User: Which surface of the target does this binder cover? The target is a cupin from Actinomycetes, and the binder is a 75-residue minibinder.

Target sequence: MTDHPAVTQVDALAAELLAEAGTHHSRRASRTLVTGTSQRATLIALSEGAELAEHDSPPAATLFVVTGTVRLHTHDDGAILAAGQLTSVPSERHGLIALTDAAVLLTVALR

Starting binder: SELARRLIREHAEEVERIIRENPRKSEEELIRMGEDAARRIVAEALREGADPKELAGILEDLFQDAKILVATYAQ

Structure prediction before any mutation:
């Protein structure tokens, strides 16, 4: 029962991905957890100070903080999110920076 | 390092363009295109005299970034 491929222990995987991120020049690591025609869920680990640069927004997405603290910013504004917090991803160009070692779950509605 | 930061930024900009300009390509195709962009960016840095050992590590990181950026931003 412990190895069902569709069930992920997200907190344990977040710790594993944070260790992996520390070995990368980008200081990021990820694992796509759910793939399908209608949705994608990706766990992203960022070492403190690492970022995803500003990009155009996906059609509909949420960001949930599994561990640590991040800042989600747009040109004019920003929000700090800590573990246990969730936000919709803004429709304008946005970026993400880890204020501590952090892991976030990004869920995207496709199409 | 400054080299790593520069190449990572340049690659991210190119992957963003790839995603924007190819809205009908699959995730796998977009990742492959991002990996090809990483190879081109690193090859240019090598011709400019950057350290091959450092470039090898950067290339591996850019392959991982192609996956991350496509997973994050692809339609």
């Amino acid at each position: 029962m412990t190895d069902h491929p569709a069930v992920t222990q997200v907190d344990a995987l977040a710790a594993e991905l944070l260790a992996e991120a520390g070995t990368h020049h980008s200081r990021r690591a990820s694992r796509t957890l759910v793939t399908g025609t209608s949705q994608r869920a990706t766990l992203i680990a960022l070492s403190e100070g690492a970022e995803l640069a500003e990009h155009d927004s996906p059609p509909a997405a949420t960001l949930f903080v599994v561990t640590g603290t991040v800042r989600l910013h747009t040109h004019d504004d920003g929000a700090i999110l800590a573990a246990g917090q969730l936000t919709s991803v803004p429709s304008e160009r946005h970026g993400l920076i880890a204020l501590t070692d952090a892991a976030v779950l990004l869920t995207v509605a496709l199409r | 390092s400054e080299l790593a930061r520069r190449l990572i930024r340049e690659h991210a900009e190119e992957v963003e363009r790839i995603i924007r300009e190819n809205p009908r390509k699959s995730e796998e195709e977009l990742i492959r295109m991002g990996e090809d962009a990483a190879r081109r960016i690193v090859a240019e840095a090598l011709r400019e005299g950057a350290d091959p050992k450092e470039l090898a590590g950067i290339l591996e990181d850019l392959f991982q970034d192609a996956k991350i950026l496509v997973a994050t931003y692809a339609q």

Reply: It covers a patch of strands carrying the target's Arg28, Arg40, Thr42 and Leu106, along with the loops around His25 and His55. Binder helix 3 lies across the strands, and helix 1 meets the loops. Every structure and binding outcome here is computed, with nothing measured. Each mutant is compared with the template, meaning the best design so far.

User: What do A71L and Y73F do together?

Reply: This mutant is predicted to bind worse, so the start remains the template. In helix 3, Ala71 rests against target Thr42 and forms a backbone hydrogen bond to target Arg40, while Tyr73 meets target His55. The mutant cannot be placed reliably. Leucine's bulk or the missing tyrosine hydroxyl could be responsible.

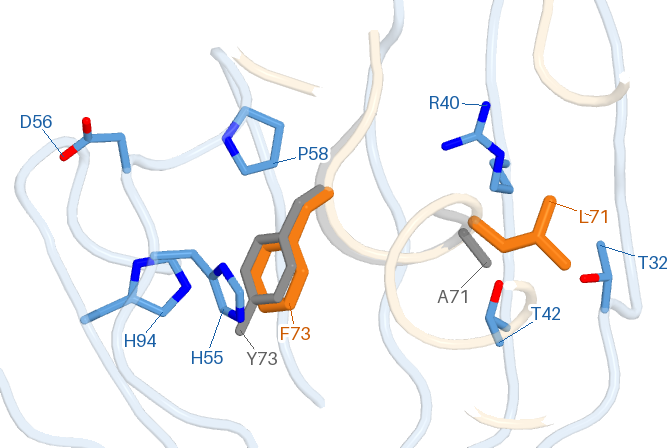
A71L and Y73F near target Arg40, Thr42 and His55, with old side chains gray, new ones orange and target residues blue. Dashes in these pictures mark polar contacts in a single prediction; the text goes by what most predictions agree on, which may be fewer bonds.

User: What about E16M, in helix 1?

Reply: The modelled interaction gets much stronger, and E16M is carried forward. Binder Glu16 has a salt bridge to target Arg93 but sits near the negative target Asp56. Methionine keeps the contact with target His55 and plausibly relieves that repulsion. The pose also shifts: helix 1 leaves target His25 and Ser26, while binder Arg5 and Glu13 gain salt bridges to target Glu51 and Arg93, respectively.

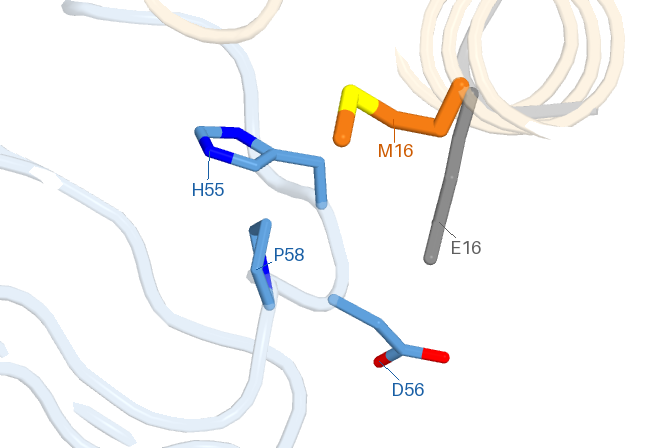
E16M beside target His55, Asp56 and Pro58, with the old binder laid onto the new pose.

User: How does I8Y with T72A fare?

Reply: It is predicted to bind far better and becomes the template. In helix 1, Tyr8 only grazes target Ala53, which Ile8 contacts more fully. In helix 3, Thr72 leans on target Leu106, whereas Ala72 lightly brushes target Arg40, Thr42, Leu106 and Val108. Binder Leu69 also gains contact with target Leu52. A smaller residue may let the helix settle onto the strands, though the pair does not separate the two effects.

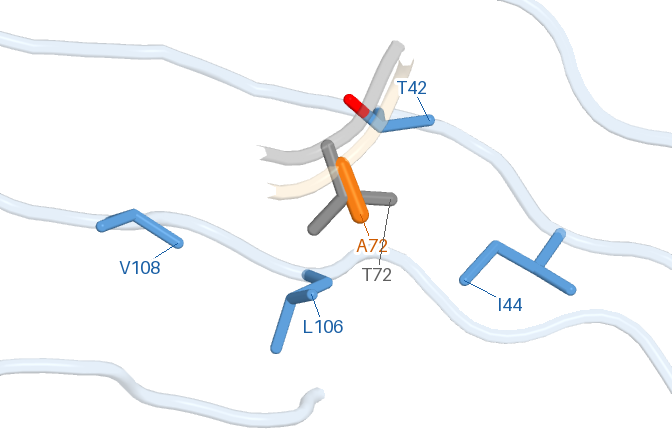
T72A facing target Thr42, Ile44, Leu106 and Val108.

User: And I68V with Y73E?

Reply: That pair is predicted to be severely damaging and is dropped. In the template, Ile68 lies against target Arg28, Ala29, Ser30, Ile44 and Leu52. Binder Tyr73 hydrogen-bonds to target His55 and nestles among Ser57, Pro58, Leu106 and Val108. No dependable pose emerges for the mutant, but trimming one hydrophobic side chain and putting a charge in a largely nonpolar pocket could both be costly.

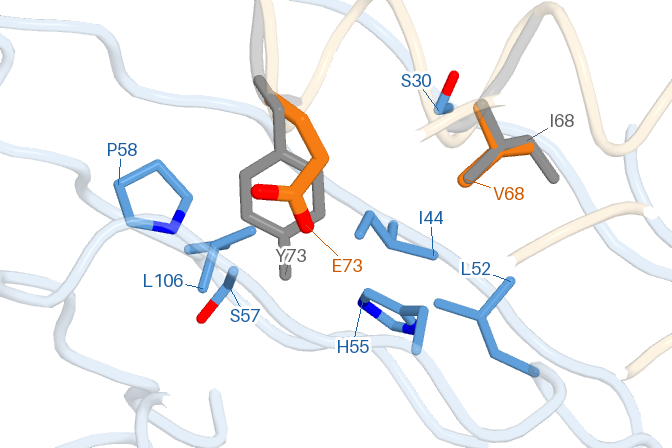
I68V and Y73E near target Ile44, Leu52, His55 and Pro58, with the mutant laid onto the template's pose.

User: What happens with A12T and M16F?

Reply: Predicted binding falls sharply, so neither is kept. In helix 1, Thr12 engages target His55 more than alanine does, and Phe16 touches it as methionine does. However, binder Leu69 loses target Leu52 and His55, and binder Ile68 loses target Ala29. Extra bulk on helix 1 may crowd helix 3 out of position.

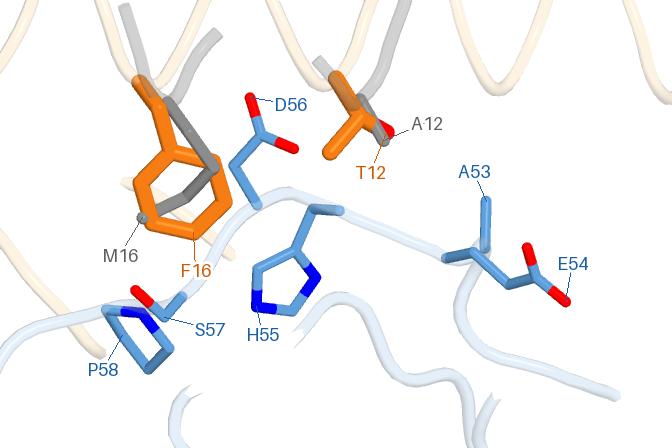
A12T and M16F along the target loop from Ala53 to Pro58.

User: What does Y8A do alone?

Reply: It is predicted to be tolerated, with no clear gain, so the template keeps Tyr8. Either side chain only skims target Ala53, and some helix 3 contacts rearrange. The ring seems dispensable, which hints that T72A matters more in the earlier pair, although removing Ile8 could also contribute.

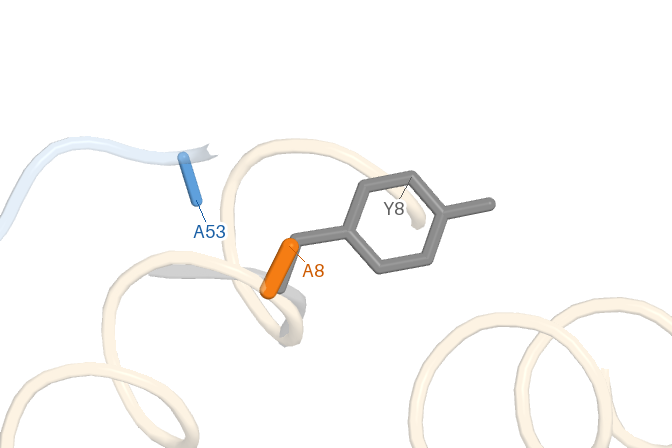
Y8A beside target Ala53.

User: How about K67Q and V70Q?

Reply: The modelled interaction gets much weaker, and the template stands. Both sit in helix 3, at the interface's edge. Gln67 turns lysine's faint contact with target Ser30 into a hydrogen bond, while Gln70, like valine, hardly reaches target Arg40. Binder Asp61 and Ile68 lose packing against target His25 and Ala29, respectively. These modest changes do not explain so large a drop.

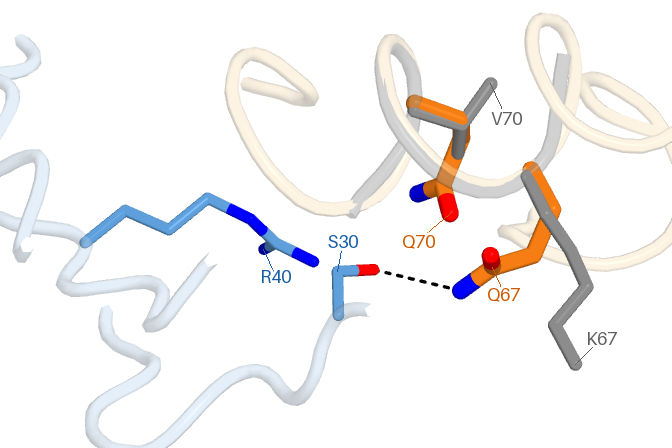
K67Q and V70Q near target Ser30 and Arg40.

User: What is the effect of L69F?

Reply: Predicted binding is about the same, so Leu69 stays. This helix 3 leucine touches target Leu52 and His55, while phenylalanine keeps only His55. An aromatic ring against the histidine may make up for the lost contact.

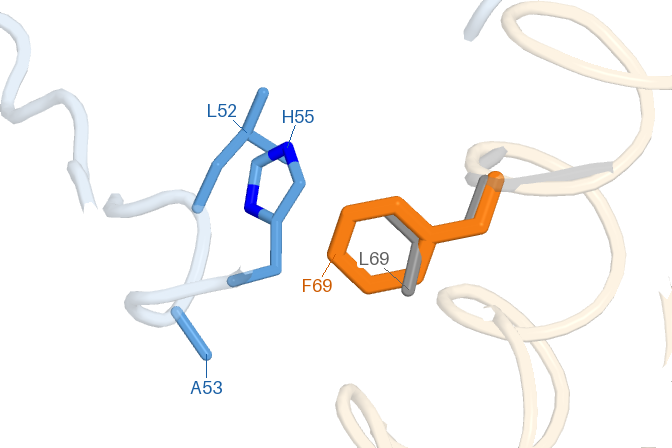
L69F beside target Leu52, Ala53 and His55.

User: And E27D with L69R?

Reply: This mutant is predicted to bind far worse and is set aside. In helix 2, Asp27 preserves glutamate's salt bridge to target Arg40. Binder Arg69 trades leucine's contacts with target Leu52 and His55 for a hydrogen bond to the backbone of target Ala53. Losing nonpolar packing seems the likelier cause, but E27D cannot be excluded.

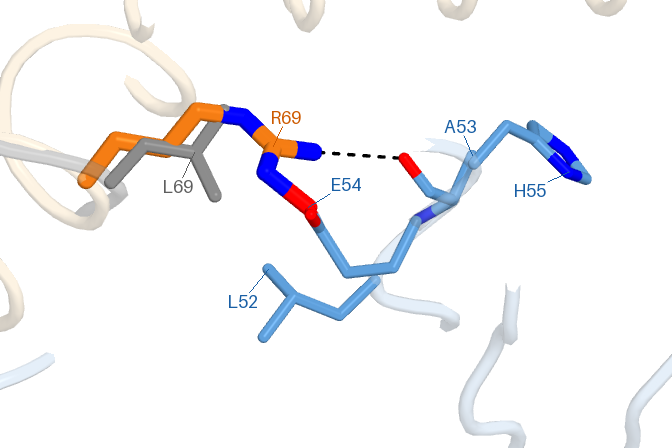
L69R near target Leu52, Ala53, Glu54 and His55.

User: What if Y8A, E13R and L69F are combined?

Reply: The combination is predicted to be advantageous, and all three enter the template. Binder Ala8 still grazes target Ala53, and Phe69 rests on target His55. In helix 1, Arg13 replaces a salt bridge to target Arg93 with a pairing of like charges. Binder Asp61 swaps hydrogen bonds with target His25 and Ser26 for a backbone one to Arg28. The contacts do not explain the gain. Y8A and L69F are each neutral alone, so it may come from E13R or from the combination.

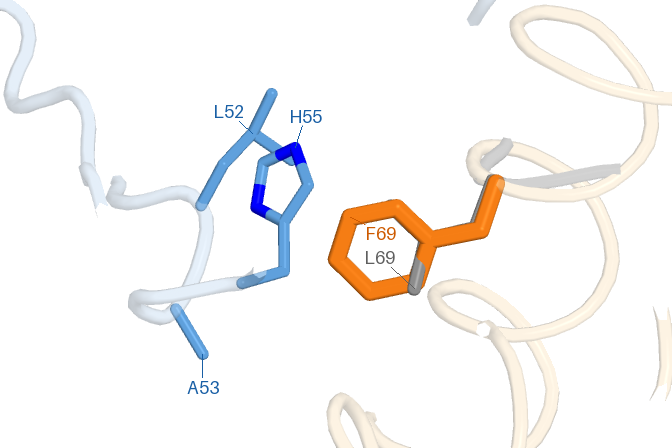
L69F in the triple mutant, with target Leu52, Ala53 and His55.

User: What does A74V do?

Reply: The modelled interaction is essentially unchanged, and Ala74 is retained. In the loop after helix 3, alanine lies just within reach of target Arg40 and Leu110. Valine makes fuller contact with Arg40, but this position may be too peripheral for that to matter.

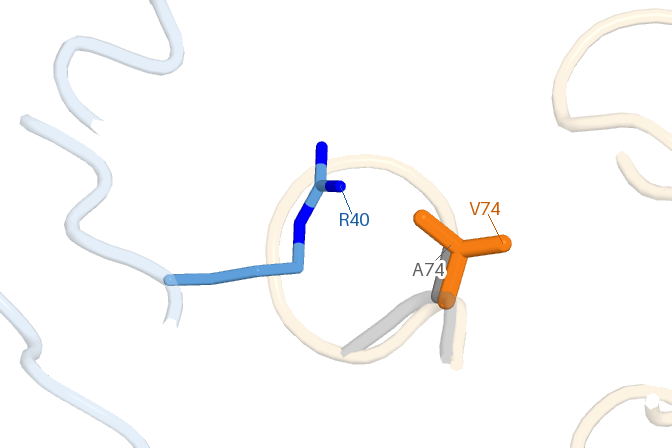
A74V beside target Arg40.

User: And Y73R?

Reply: It is predicted to be highly damaging, so Tyr73 stays. Arginine gives up the hydrogen bond to target His55 and all the ring's contacts in the pocket around target Pro58, Leu106 and Val108. It lies instead against target Arg40, another positive charge. This single mutation shows that the position matters, probably through both lost packing and added repulsion.

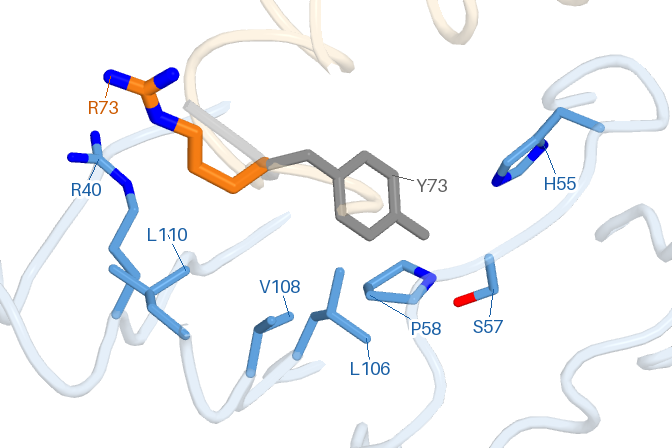
Y73R among target Arg40, His55, Pro58, Leu106 and Val108.

User: How do D61N and F69H fare?

Reply: Together they are predicted to bind worse, and neither is adopted. In helix 3, Asn61 keeps aspartate's contact with target Ser26 and its backbone hydrogen bond to target Arg28. Binder His69 still meets target His55, but binder Gly57 loses its backbone hydrogen bond to target His25. Removing a negative charge near Arg28, or making the ring at 69 more polar, might account for the decline.

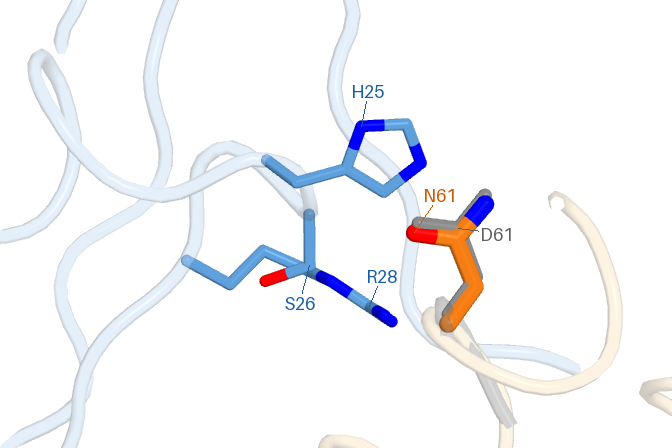
D61N near target His25, Ser26 and Arg28.

User: What about R9L?

Reply: This mutation is predicted to be tolerated without improving on the template, which keeps Arg9. Both side chains lie against target Glu54 from helix 1, and no other contacts change. The positive charge apparently adds little, despite its acidic neighbour.

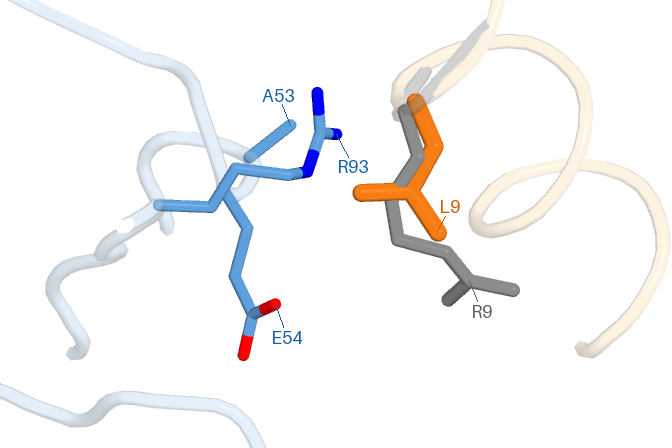
R9L near target Ala53, Glu54 and Arg93.

User: What comes of M16N with I68E?

Reply: Binding is predicted to be far worse, and the pair is discarded. Template Met16 covers target His55, and Ile68 fits against target Arg28, Ile44 and Leu52. The mutant's placement is too uncertain to read contacts from. Both mutations make nonpolar side chains polar, and burying glutamate beside Ile44 and Leu52 could cost more than attraction to Arg28 repays.

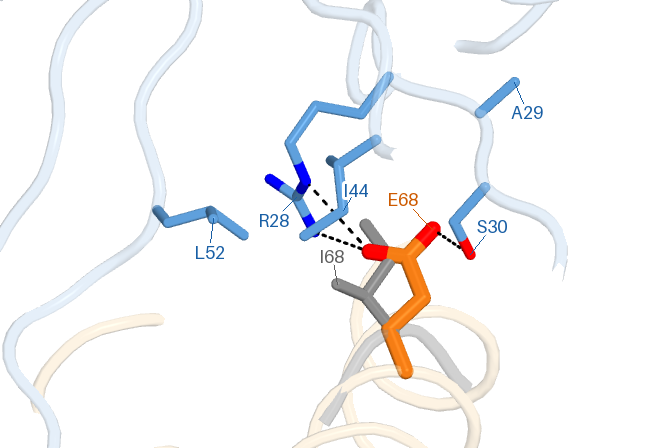
I68E with target Arg28, Ser30, Ile44 and Leu52.

User: And E60D with I68Q?

Reply: The modelled interaction weakens greatly, leaving the template as it is. In helix 3, the shorter Asp60 loses glutamate's contact with target His25. Binder Gln68 hydrogen-bonds to target Arg28 and touches Ser30, but abandons Ile44 and Leu52. Binder Gly57 and Gln64 also lose contacts with target His25 and His24, respectively. The new hydrogen bond seems a poor exchange for packing, though either mutation may contribute.

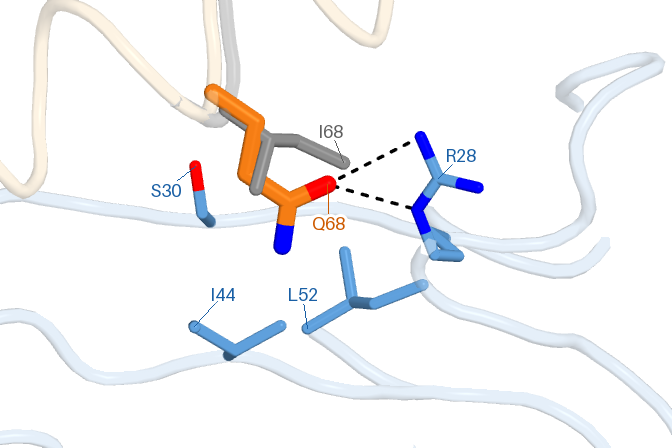
I68Q with target Arg28, Ser30, Ile44 and Leu52.

User: What do I68L and F69V do?

Reply: They are predicted to be very damaging and are not kept. Binder Leu68 still reaches target Ile44 and Leu52 but loses Arg28, while Val69 gives up target His55 and finds no stable partner. Contacts from binder Gly57 and Gln64 to target His25 and His24 disappear again. Both replacements are hydrophobic, so shape and reach probably matter too.

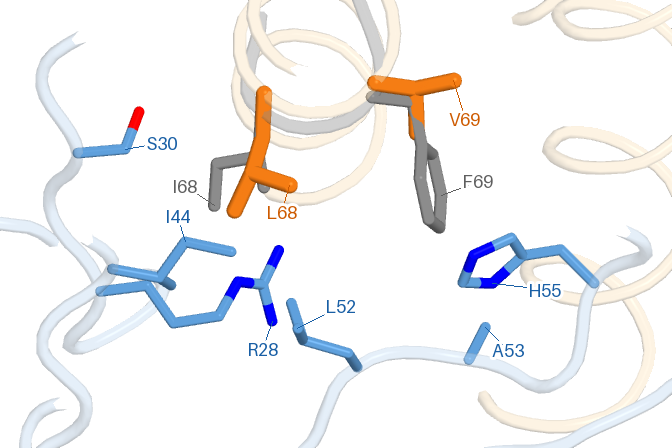
I68L and F69V near target Arg28, Ile44, Leu52 and His55.

User: Which design is best overall?

Reply: It is the template carrying I8A, E13R, E16M, L69F and T72A relative to the start. It is predicted to bind far better than the starting binder, with a confidently modelled interface.

Final binder: SELARRLAREHAREVMRIIRENPRKSEEELIRMGEDAARRIVAEALREGADPKELAGILEDLFQDAKIFVAAYAQ

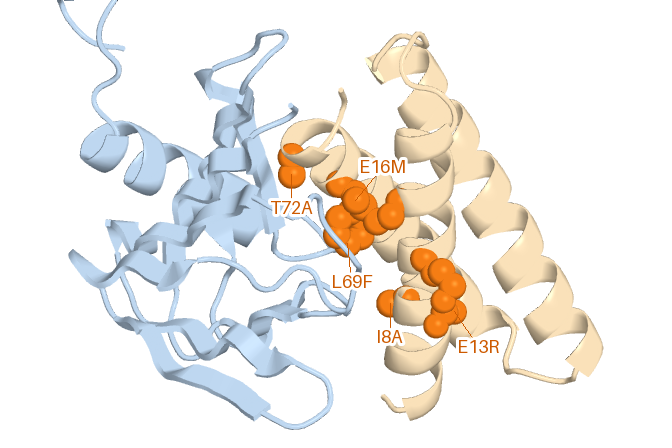
The whole final complex, with the target pale blue, the binder pale orange and side chains that differ from the start as orange spheres.

User: What does this target want from a binder?

Reply: The predictions favor an interface carried by helix 3. Binder Tyr73 fills the pocket between target His55, Pro58, Leu106 and Val108. Binder Ile68 spans target Arg28, Ile44 and Leu52, and every mutant replacing it fares much worse, though each carries a second mutation. Binder position 69 suits leucine or phenylalanine against target His55, and position 72 appears to suit a small residue. On helix 1, methionine at 16 is strongly favored over glutamate beside target His55 and Asp56.

Around this core, the best model keeps salt bridges from binder Arg5, Glu27 and Asp65 to target Glu51, Arg40 and Arg28, respectively, while binder positions 8, 9 and 74 allow some variation. The predictions argue against charge at 73 and, less directly, against polar residues at 68 or 69, a short side chain at 69, and added bulk at 12, 16 or 71. They give no support for trading well-fitted nonpolar contacts for a new hydrogen bond.